# Mutating a nanobody against a bacterial DUF3768 protein

A tryptophan sits in a loop of our target, a bacterial DUF3768 domain-containing protein, offering a broad ring to lean against and a backbone to hydrogen-bond with. Beside it, strands mix aromatic and charged side chains. We follow a nanobody at this site, comparing each mutant with the working design, the best one so far. All structures and binding outcomes here are computed predictions rather than measurements.

Target sequence: MDAIMNDVKVQRIALLNDAFRKSGFGVVLTCGVQSVHDLQVLLKAVREFNSFDENNDPYGERDFGRINWFGDKVFWKIDYYNRSMDAWEDPLSPNCQRVLTVMLADEY

Starting nanobody: EVQLVESGGGLVQPGGSLRLSCAASGFIFFIYRMSWVRQAPGKGLEWVATIDPLLLLKYYVDSVKGRFTISRDNAKKSLYLQMNSLRAEDTAVYYCARIRSHAPPHDAEGGVDHRGQGTLVTVSS

Structure prediction before any mutation:
Amino acid sequence: MDAIMNDVKVQRIALLNDAFRKSGFGVVLTCGVQSVHDLQVLLKAVREFNSFDENNDPYGERDFGRINWFGDKVFWKIDYYNRSMDAWEDPLSPNCQRVLTVMLADEY
Amino acid sequence: EVQLVESGGGLVQPGGSLRLSCAASGFIFFIYRMSWVRQAPGKGLEWVATIDPLLLLKYYVDSVKGRFTISRDNAKKSLYLQMNSLRAEDTAVYYCARIRSHAPPHDAEGGVDHRGQGTLVTVSS
């Protein structure tokens, strides 16, 4: 279970992250991901992703996931930016612009 | 287990340069925001610099802008701090820190979920 002091804030962040990911809006694909087998089915798998545990989501924010996809190791990650995309923004701020990036592990 | 191991500290004269390194292990390095924080003798922790994982945005405390450069090598799971034009007030133990994504980049304490043992930088004539 998560630390008491941040638990309520983290649960709110996780709900917003789930809603954002499931919407399919705001997705950025890195160069390598655009060449994977059956990209549209991969993006559906990202929207429907639910394989969170203590090893890959230790704080319960639901902002990162890993998918094995036809031999490719695919990562997705949600990040939080201001509207100008030049700095971090609080994920609970109404001014936060979430970005979900889908990438290959080999690109990083 | 998460490990952060700093190195590269030492004694240097004012105006000199040092390059700090931090070797990371036990977690997926490239998805985390990483910071340098420092603690001068008898003082609290002070945030120094932060680098974002993917867009590589860099943030610095005003007192080090133009003198320090944070960088990372995701393939080597390493974080760096190039420190130029060092001053006596830069004397401190420097810590490599892993930052939660929902914490502001300039947070020296509340957003830090793991911190190394530190490396001592002494700037003295």
């Amino acid at each position: 279970m998560d630390a008491i002091m941040n638990d309520v804030k983290v649960q709110r962040i996780a709900l917003l992250n789930d809603a954002f990911r499931k919407s399919g809006f705001g997705v950025v694909l890195t160069c390598g991901v655009q060449s994977v087998h059956d990209l549209q089915v991969l993006l559906k798998a990202v929207r429907e992703f639910n394989s969170f545990d203590e090893n890959n989501d230790p704080y319960g924010e639901r902002d990162f996931g890993r998918i094995n996809w036809f031999g490719d190791k695919v990562f997705w990650k949600i990040d939080y930016y201001n509207r100008s995309m030049d700095a971090w923004e609080d994920p609970l701020s109404p001014n936060c612009q979430r970005v979900l990036t889908v990438m290959l592990a080999d690109e990083y | 287990e998460v490990q952060l191991v700093e190195s590269g500290g030492g004694l240097v004269q004012p105006g000199g340069s040092l390059r700090l390194s931090c070797a990371a292990s036990g977690f997926i390095f490239f998805i985390y925001r990483m910071s340098w924080v420092r603690q001068a003798p008898g003082k609290g922790l002070e945030w120094v610099a932060t680098i974002d994982p993917l867009l590589l945005l860099k943030y610095y405390v005003d007192s080090v802008k133009g003198r320090f450069t944070i960088s990372r090598d995701n393939a080597k799971k390493s974080l760096y701090l190039q420190m130029n034009s060092l001053r006596a007030e830069d004397t401190a133990v420097y810590y490599c820190a892993r930052i939660r994504s929902h914490a502001p980049p300039h947070d020296a304490e509340g957003g830090v979920d793991h911190r190394g043992q530190g490396t001592l930088v002494t700037v003295s004539s």

Numbering is sequential along each chain, not an antibody scheme. The tryptophan is target Trp88, which the nanobody approaches with Arg33, Tyr59, Ser101, Pro104 and Pro105. Of the nanobody's binding loops, CDR1 also covers target Phe64 and Phe75, CDR2 lies along Tyr81, and CDR3 reaches Ile13 and Glu61. Both chains have a Tyr59.

## Y32K+D52P+R100S

This mutant ranks lower than the starting design. Nanobody Tyr32 and Asp52 only graze the target, and their replacements make no lasting contact, while Ser100 settles against target Tyr59. The nanobody shifts, taking Leu55 and Leu57 off target Tyr81 and breaking Ser101's hydrogen bond to Glu61. Those indirect losses may explain the drop.

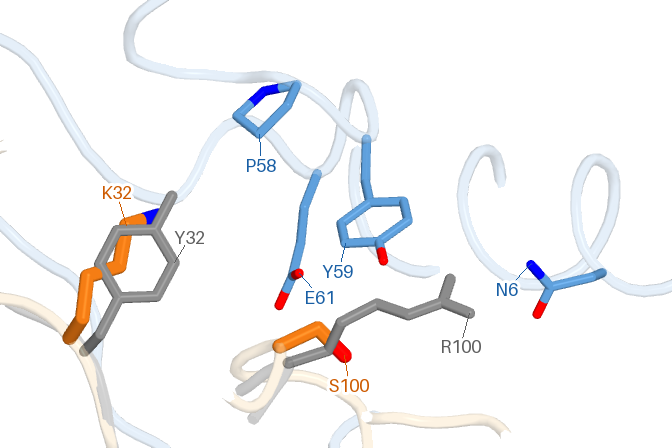
R100S and Y32K near target Asn6, Pro58, Tyr59 and Glu61, with old side chains gray, new ones orange and target residues blue. Only one of the repeated predictions is pictured each time, with dashes for its possible hydrogen bonds; the text goes by what most predictions agree on, which may be fewer bonds.

## F30H+I31N+L55F

These mutations rank far lower, and the nanobody can no longer be placed reliably. Its Phe30 had rested on target Phe75, Met103 and Tyr108, Ile31 on Phe64 and Lys77, and Leu55 on Tyr81. Polar CDR1 replacements probably suit that greasy surface poorly, though the bulkier Phe55 could contribute.

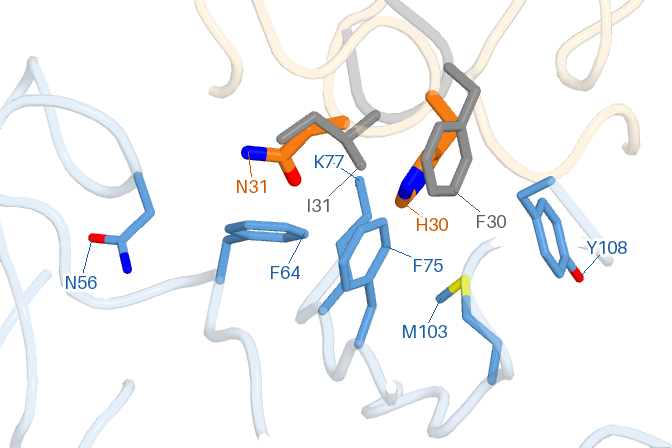
F30H and I31N with target Phe64, Phe75, Lys77, Met103 and Tyr108.

## L54Q+S101I+P105W

The trio ranks far lower, with no dependable binding geometry. Nanobody Ser101 loses the hydroxyl that bonded to target Glu61 and Asp63, Leu54 turns polar beside Met103, and a large ring replaces Pro105 against Trp88. Any of these could be responsible.

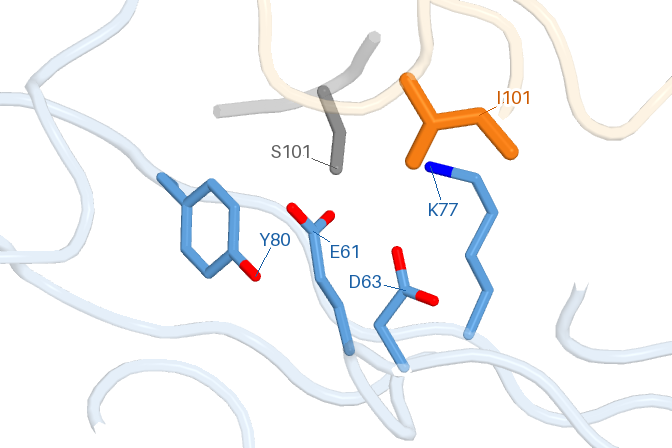
S101I among target Glu61, Asp63, Lys77 and Tyr80.

## I31E+R33Q+S101Y

Here the mutant ranks far lower, and its placement is uncertain. The mutations put a charge where nanobody Ile31 met target Phe64, shorten the side chain that lay on Trp88, and swap little Ser101 for a large ring. Lost hydrophobic contact and crowding are both plausible causes.

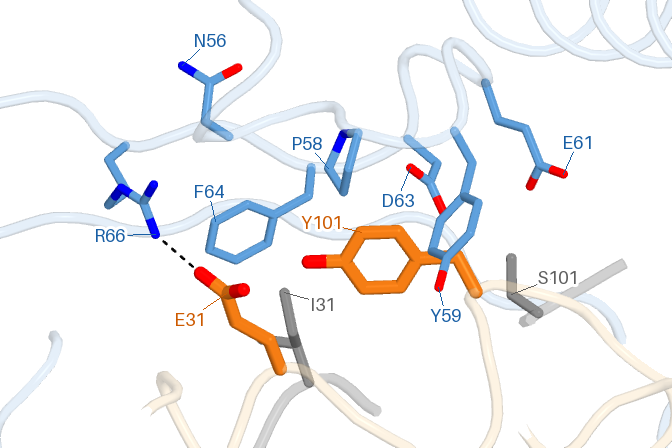
S101Y and I31E with target Tyr59, Glu61, Asp63, Phe64 and Arg66.

## R100Y

Tyrosine at this CDR3 position ranks about the same. Nanobody Arg100 only brushes target Asn6 and Glu61, whereas the new ring leans on target Tyr59. That contact brings no evident advantage, so arginine stays.

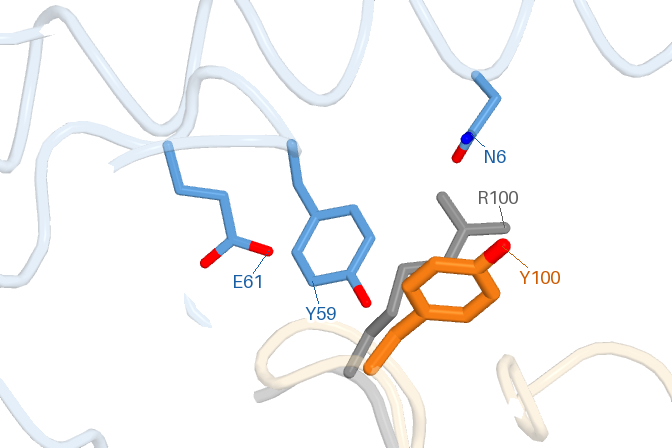
R100Y beside target Asn6, Tyr59 and Glu61.

## D52S+L54H+P104A

Together these rank lower. Nanobody His54 hydrogen-bonds to target Thr101 but gives up leucine's contacts with Met103 and Tyr108, possibly a poor exchange. Ser52 loses a faint contact with target Tyr81, and Ala104 still reaches Trp88.

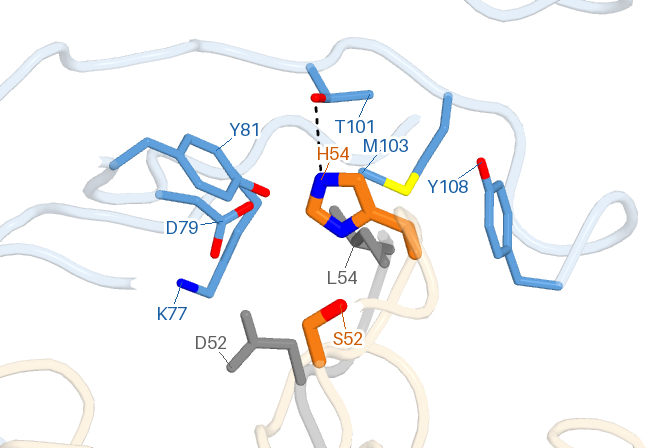
L54H and D52S near target Tyr81, Thr101, Met103 and Tyr108.

## I31V+P104N+A108P

This combination ranks lower, for reasons the contacts do not reveal. Nanobody Val31 still meets target Phe64 and Lys77, Asn104 stays on Trp88, and position 108 makes no stable contact before or after.

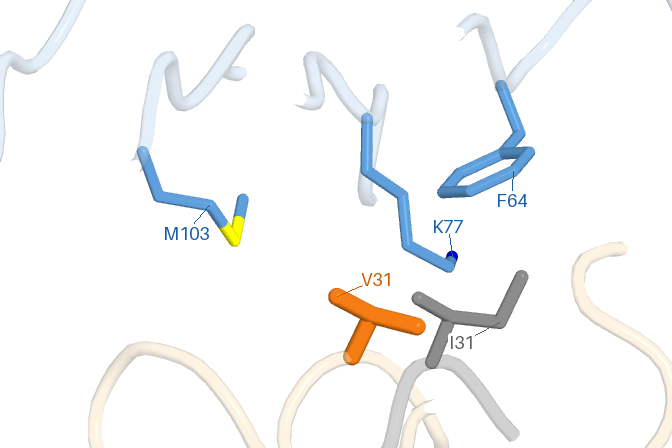
I31V with target Phe64, Lys77 and Met103.

## L54G+P105W+D113M

The result ranks far lower and yields no trustworthy complex. Glycine removes the nanobody side chain that covered target Thr101, Met103 and Tyr108. Trp105 adds bulk by target Trp88, and methionine cannot reproduce Asp113's hydrogen bond to target Tyr59. Their effects cannot be separated.

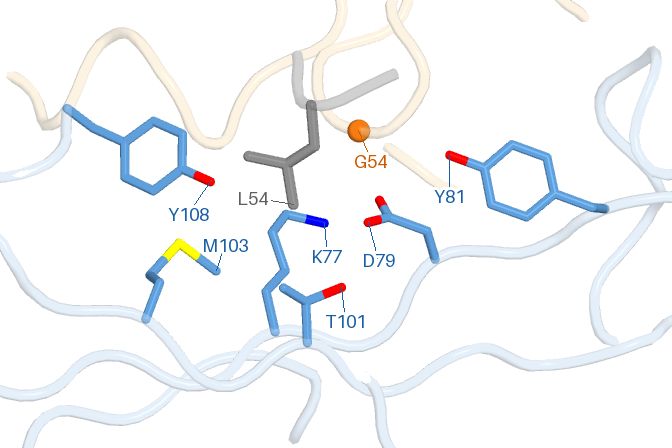
L54G near target Tyr81, Thr101, Met103 and Tyr108.

## R33I

On its own, this CDR1 mutation ranks lower. Nanobody Arg33 lies against target Trp88, and isoleucine loses that contact. Arginine's length and flat, charged tip suit an aromatic face, and new contacts from Asp52 and Leu54 to target Tyr81 apparently do not compensate.

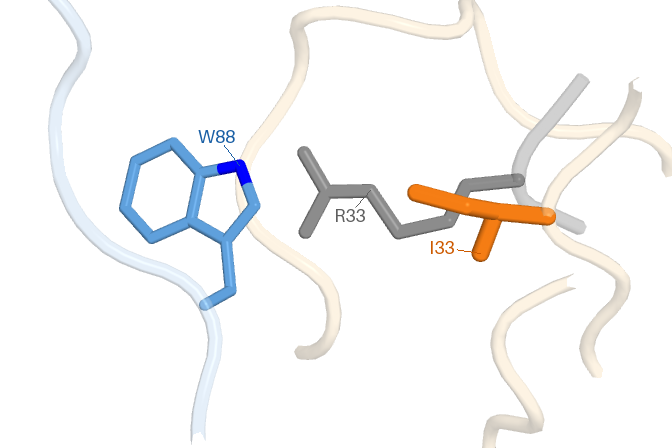
R33I beside target Trp88.

## R33L+Y59N+D113N

The mutant ranks lower, with no clear docking arrangement. Nanobody Arg33 had touched the ring of target Trp88, while nanobody Tyr59 bonded to its backbone and rested on Ala87. Shortening both may loosen the hold on that loop. D113N also neutralizes a hydrogen-bond partner of target Tyr59.

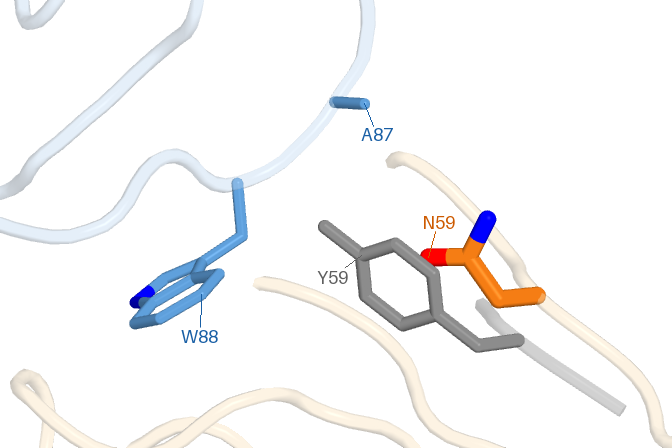
Nanobody Y59N with target Ala87 and Trp88.

## L54F

Phenylalanine ranks roughly level with leucine. Nanobody Phe54 keeps target Met103 and Tyr108 and trades Thr101 for Lys77 and Asp79. There seems to be room for a larger hydrophobic group but little reward, and the starting sequence remains the working design.

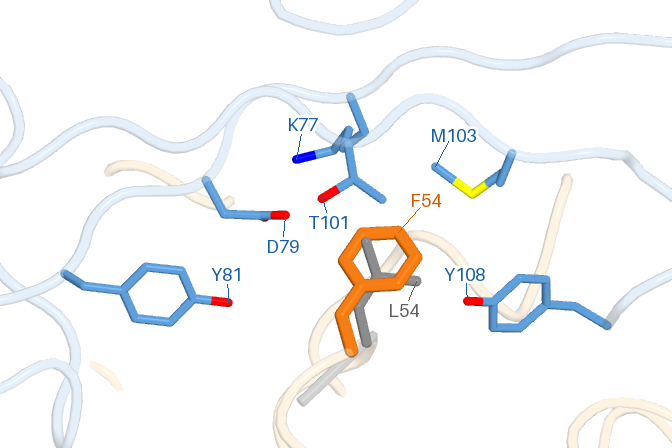
L54F among target Lys77, Asp79, Thr101, Met103 and Tyr108.

## P53H

This CDR2 mutation ranks far higher and enters the working design. Nanobody Pro53 hardly reaches target Asp79, whereas histidine rests against it and forms a hydrogen bond. Nearby, Asp52 gains a hydrogen bond to target Tyr81, and Leu54 settles on the same ring. Giving the carboxylate a donor, which proline lacks, probably helps both directly and by seating the loop better.

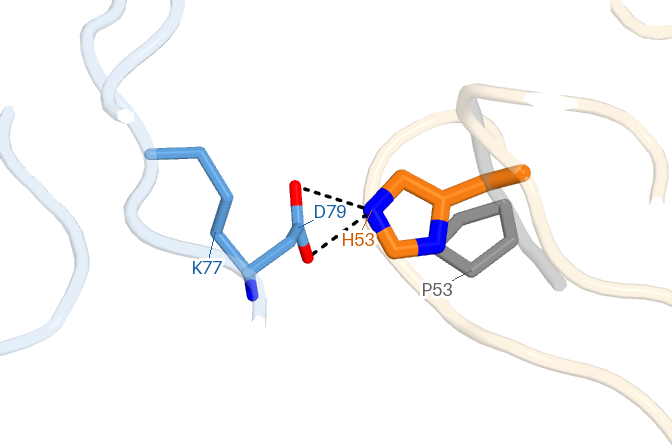
P53H with target Lys77 and Asp79.

## R100V

Valine ranks higher and is carried forward with His53. Nanobody Arg100 has by now come to rest on target Tyr59, and valine preserves that contact while His102 picks up target Val10. A compact side chain may help CDR3 settle in this setting.

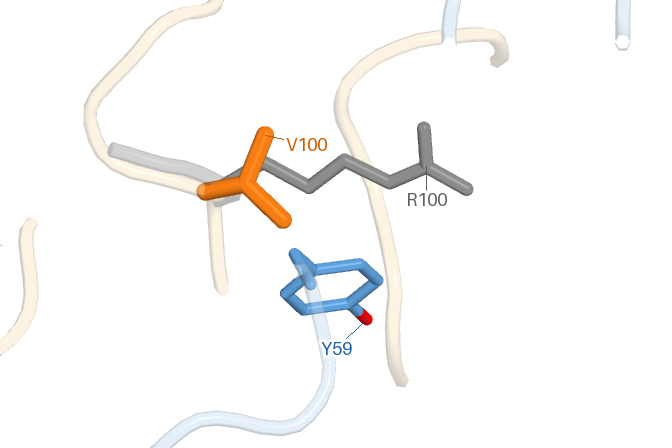
R100V beside target Tyr59.

## L57I+V100R+H102I

The combination ranks higher and becomes the working design. Arginine returns to nanobody position 100, still against target Tyr59 and now forming a salt bridge with Glu61. Ile102 gives up histidine's hydrogen bond to Glu61 and its contact with Val10, lying against target Ile13, Glu61 and Pro91. Ile57 retains target Tyr81 and Asp86 but loses Ala87.

Perhaps removing histidine frees Glu61 for arginine, which would make the preference at position 100 depend on its neighbors. No mutant isolates that effect.

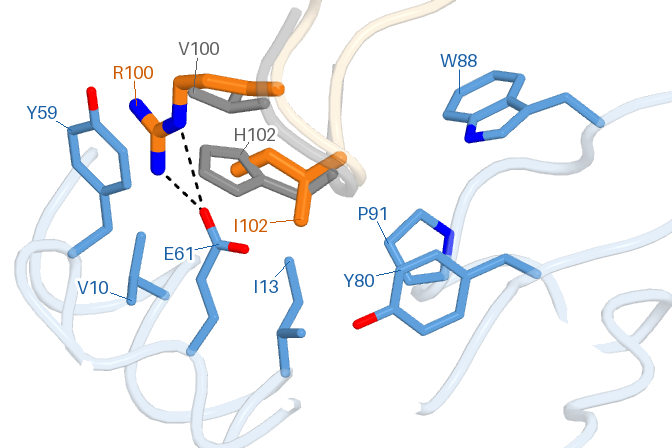
H102I and V100R with target Val10, Ile13, Tyr59, Glu61 and Pro91.

## L54D

Aspartate here ranks lower. Nanobody Leu54 now rests on target Tyr81, and although Asp54 hydrogen-bonds to that tyrosine, it brings a negative charge close to target Asp79. Nanobody Asp52 also loses its own bond to Tyr81. Repulsion and that loss likely outweigh the new bond.

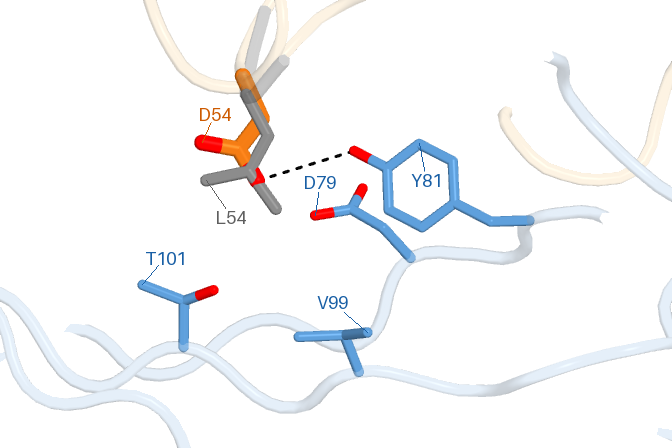
L54D near target Asp79, Tyr81, Val99 and Thr101.

## D52N

Swapping acid for amide ranks lower. The hydrogen bond from nanobody Asp52 to target Tyr81 fades to a glancing contact, and Leu54 slips off the ring. A carboxylate is the stronger acceptor for a tyrosine hydroxyl, which may be why similar shape is not enough.

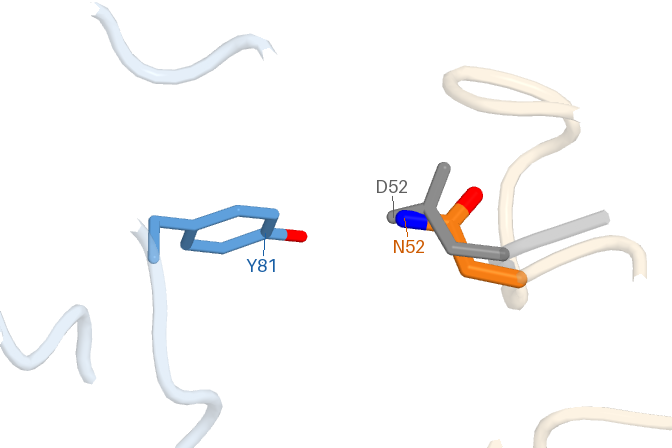
D52N beside target Tyr81.

## F30N+I31W+I102M

This set ranks lower. Nanobody Asn30 keeps target Tyr108 but loses Phe75 and Met103, and Ile28 leaves Phe64. Trp31 adds target Phe75 and a backbone hydrogen bond to Lys77, while Met102 exchanges Pro91 for Lys9 and Val10. The additions may not repay the lost CDR1 packing.

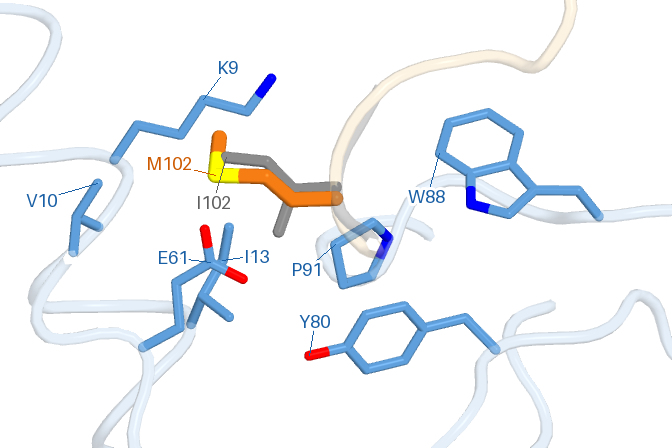
I102M among target Lys9, Val10, Ile13, Glu61 and Pro91.

## F30W+I57H+I102V

With these mutations the nanobody ranks far lower. Its Trp30 trades target Phe75 for Thr30, His57 leaves Tyr81 and bonds to the Asp86 backbone, and Val102 adds Tyr80. Elsewhere, nanobody Ile28 loses target Phe64, and Asp113 loses its bond to target Tyr59. Fresh contacts with target Lys77, Trp88 and Tyr108 do not rescue the mutant, suggesting that the original aromatic contacts matter more.

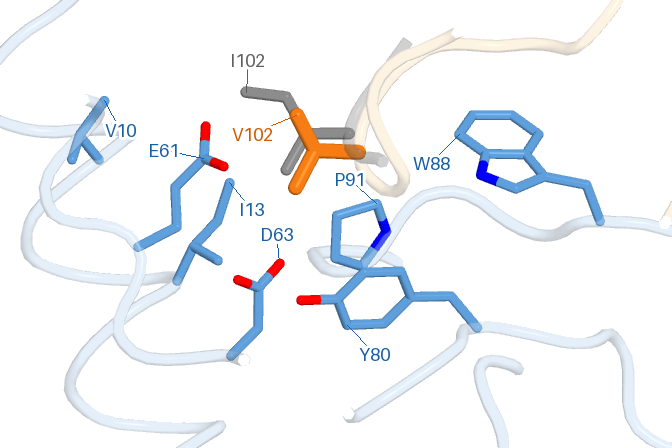
I102V with target Ile13, Glu61, Tyr80 and Pro91.

## I31D+H53L+A103W

The mutant ranks far lower than the working design. Nanobody Leu53 cannot make histidine's hydrogen bond to target Asp79. Asp31 stays on target Phe64 but loses Lys77 and Met103 and sits near the like-charged Asp63. Both changes are plausible costs. Nanobody Trp103 merely skims target Trp88, as alanine did, and Ile28 gains a contact with Arg66.

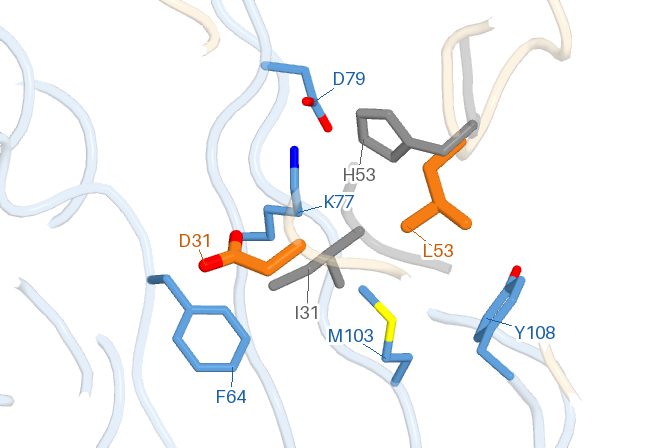
I31D and H53L near target Phe64, Lys77, Asp79, Met103 and Tyr108.

## The final design: P53H+L57I+H102I

The best design overall carries P53H+L57I+H102I, with position 100 back at its original arginine. It ranks far higher than the start, and its interface is predicted with confidence.

Final nanobody: EVQLVESGGGLVQPGGSLRLSCAASGFIFFIYRMSWVRQAPGKGLEWVATIDHLLLIKYYVDSVKGRFTISRDNAKKSLYLQMNSLRAEDTAVYYCARIRSIAPPHDAEGGVDHRGQGTLVTVSS

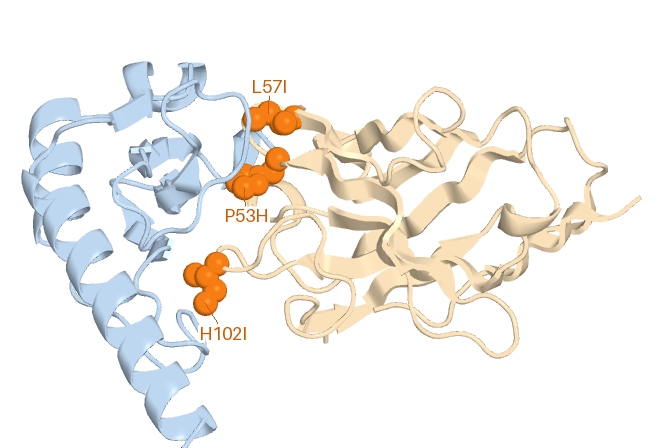
The final complex, with the target pale blue, the nanobody pale orange and the side chains changed by P53H+L57I+H102I as orange spheres.

## What this target wants

The predictions most clearly favor matched polar partners in CDR2: histidine at nanobody position 53 for target Asp79, and aspartate at 52 for Tyr81. Hydrophobic side chains at 54, 55 and 57 complete the packing around that tyrosine.

At target Trp88, they favor arginine over isoleucine at nanobody position 33. Nanobody Tyr59, a small polar Ser101, and prolines at 104 and 105 also hold this loop, while Phe30 and Ile31 cover the patch around target Phe64, Phe75 and Met103. Support for those residues comes only from combined mutations, as it does for pairing Arg100 at target Glu61 with Ile102 at Ile13 and Pro91.

The predictions argue against acidic side chains near target Asp79 or Asp63, polar replacements on the hydrophobic patch and, less certainly, bulk at nanobody positions 101 and 105. An added contact is not enough by itself: favored designs keep the existing aromatic contacts while giving the target's acidic groups suitable partners.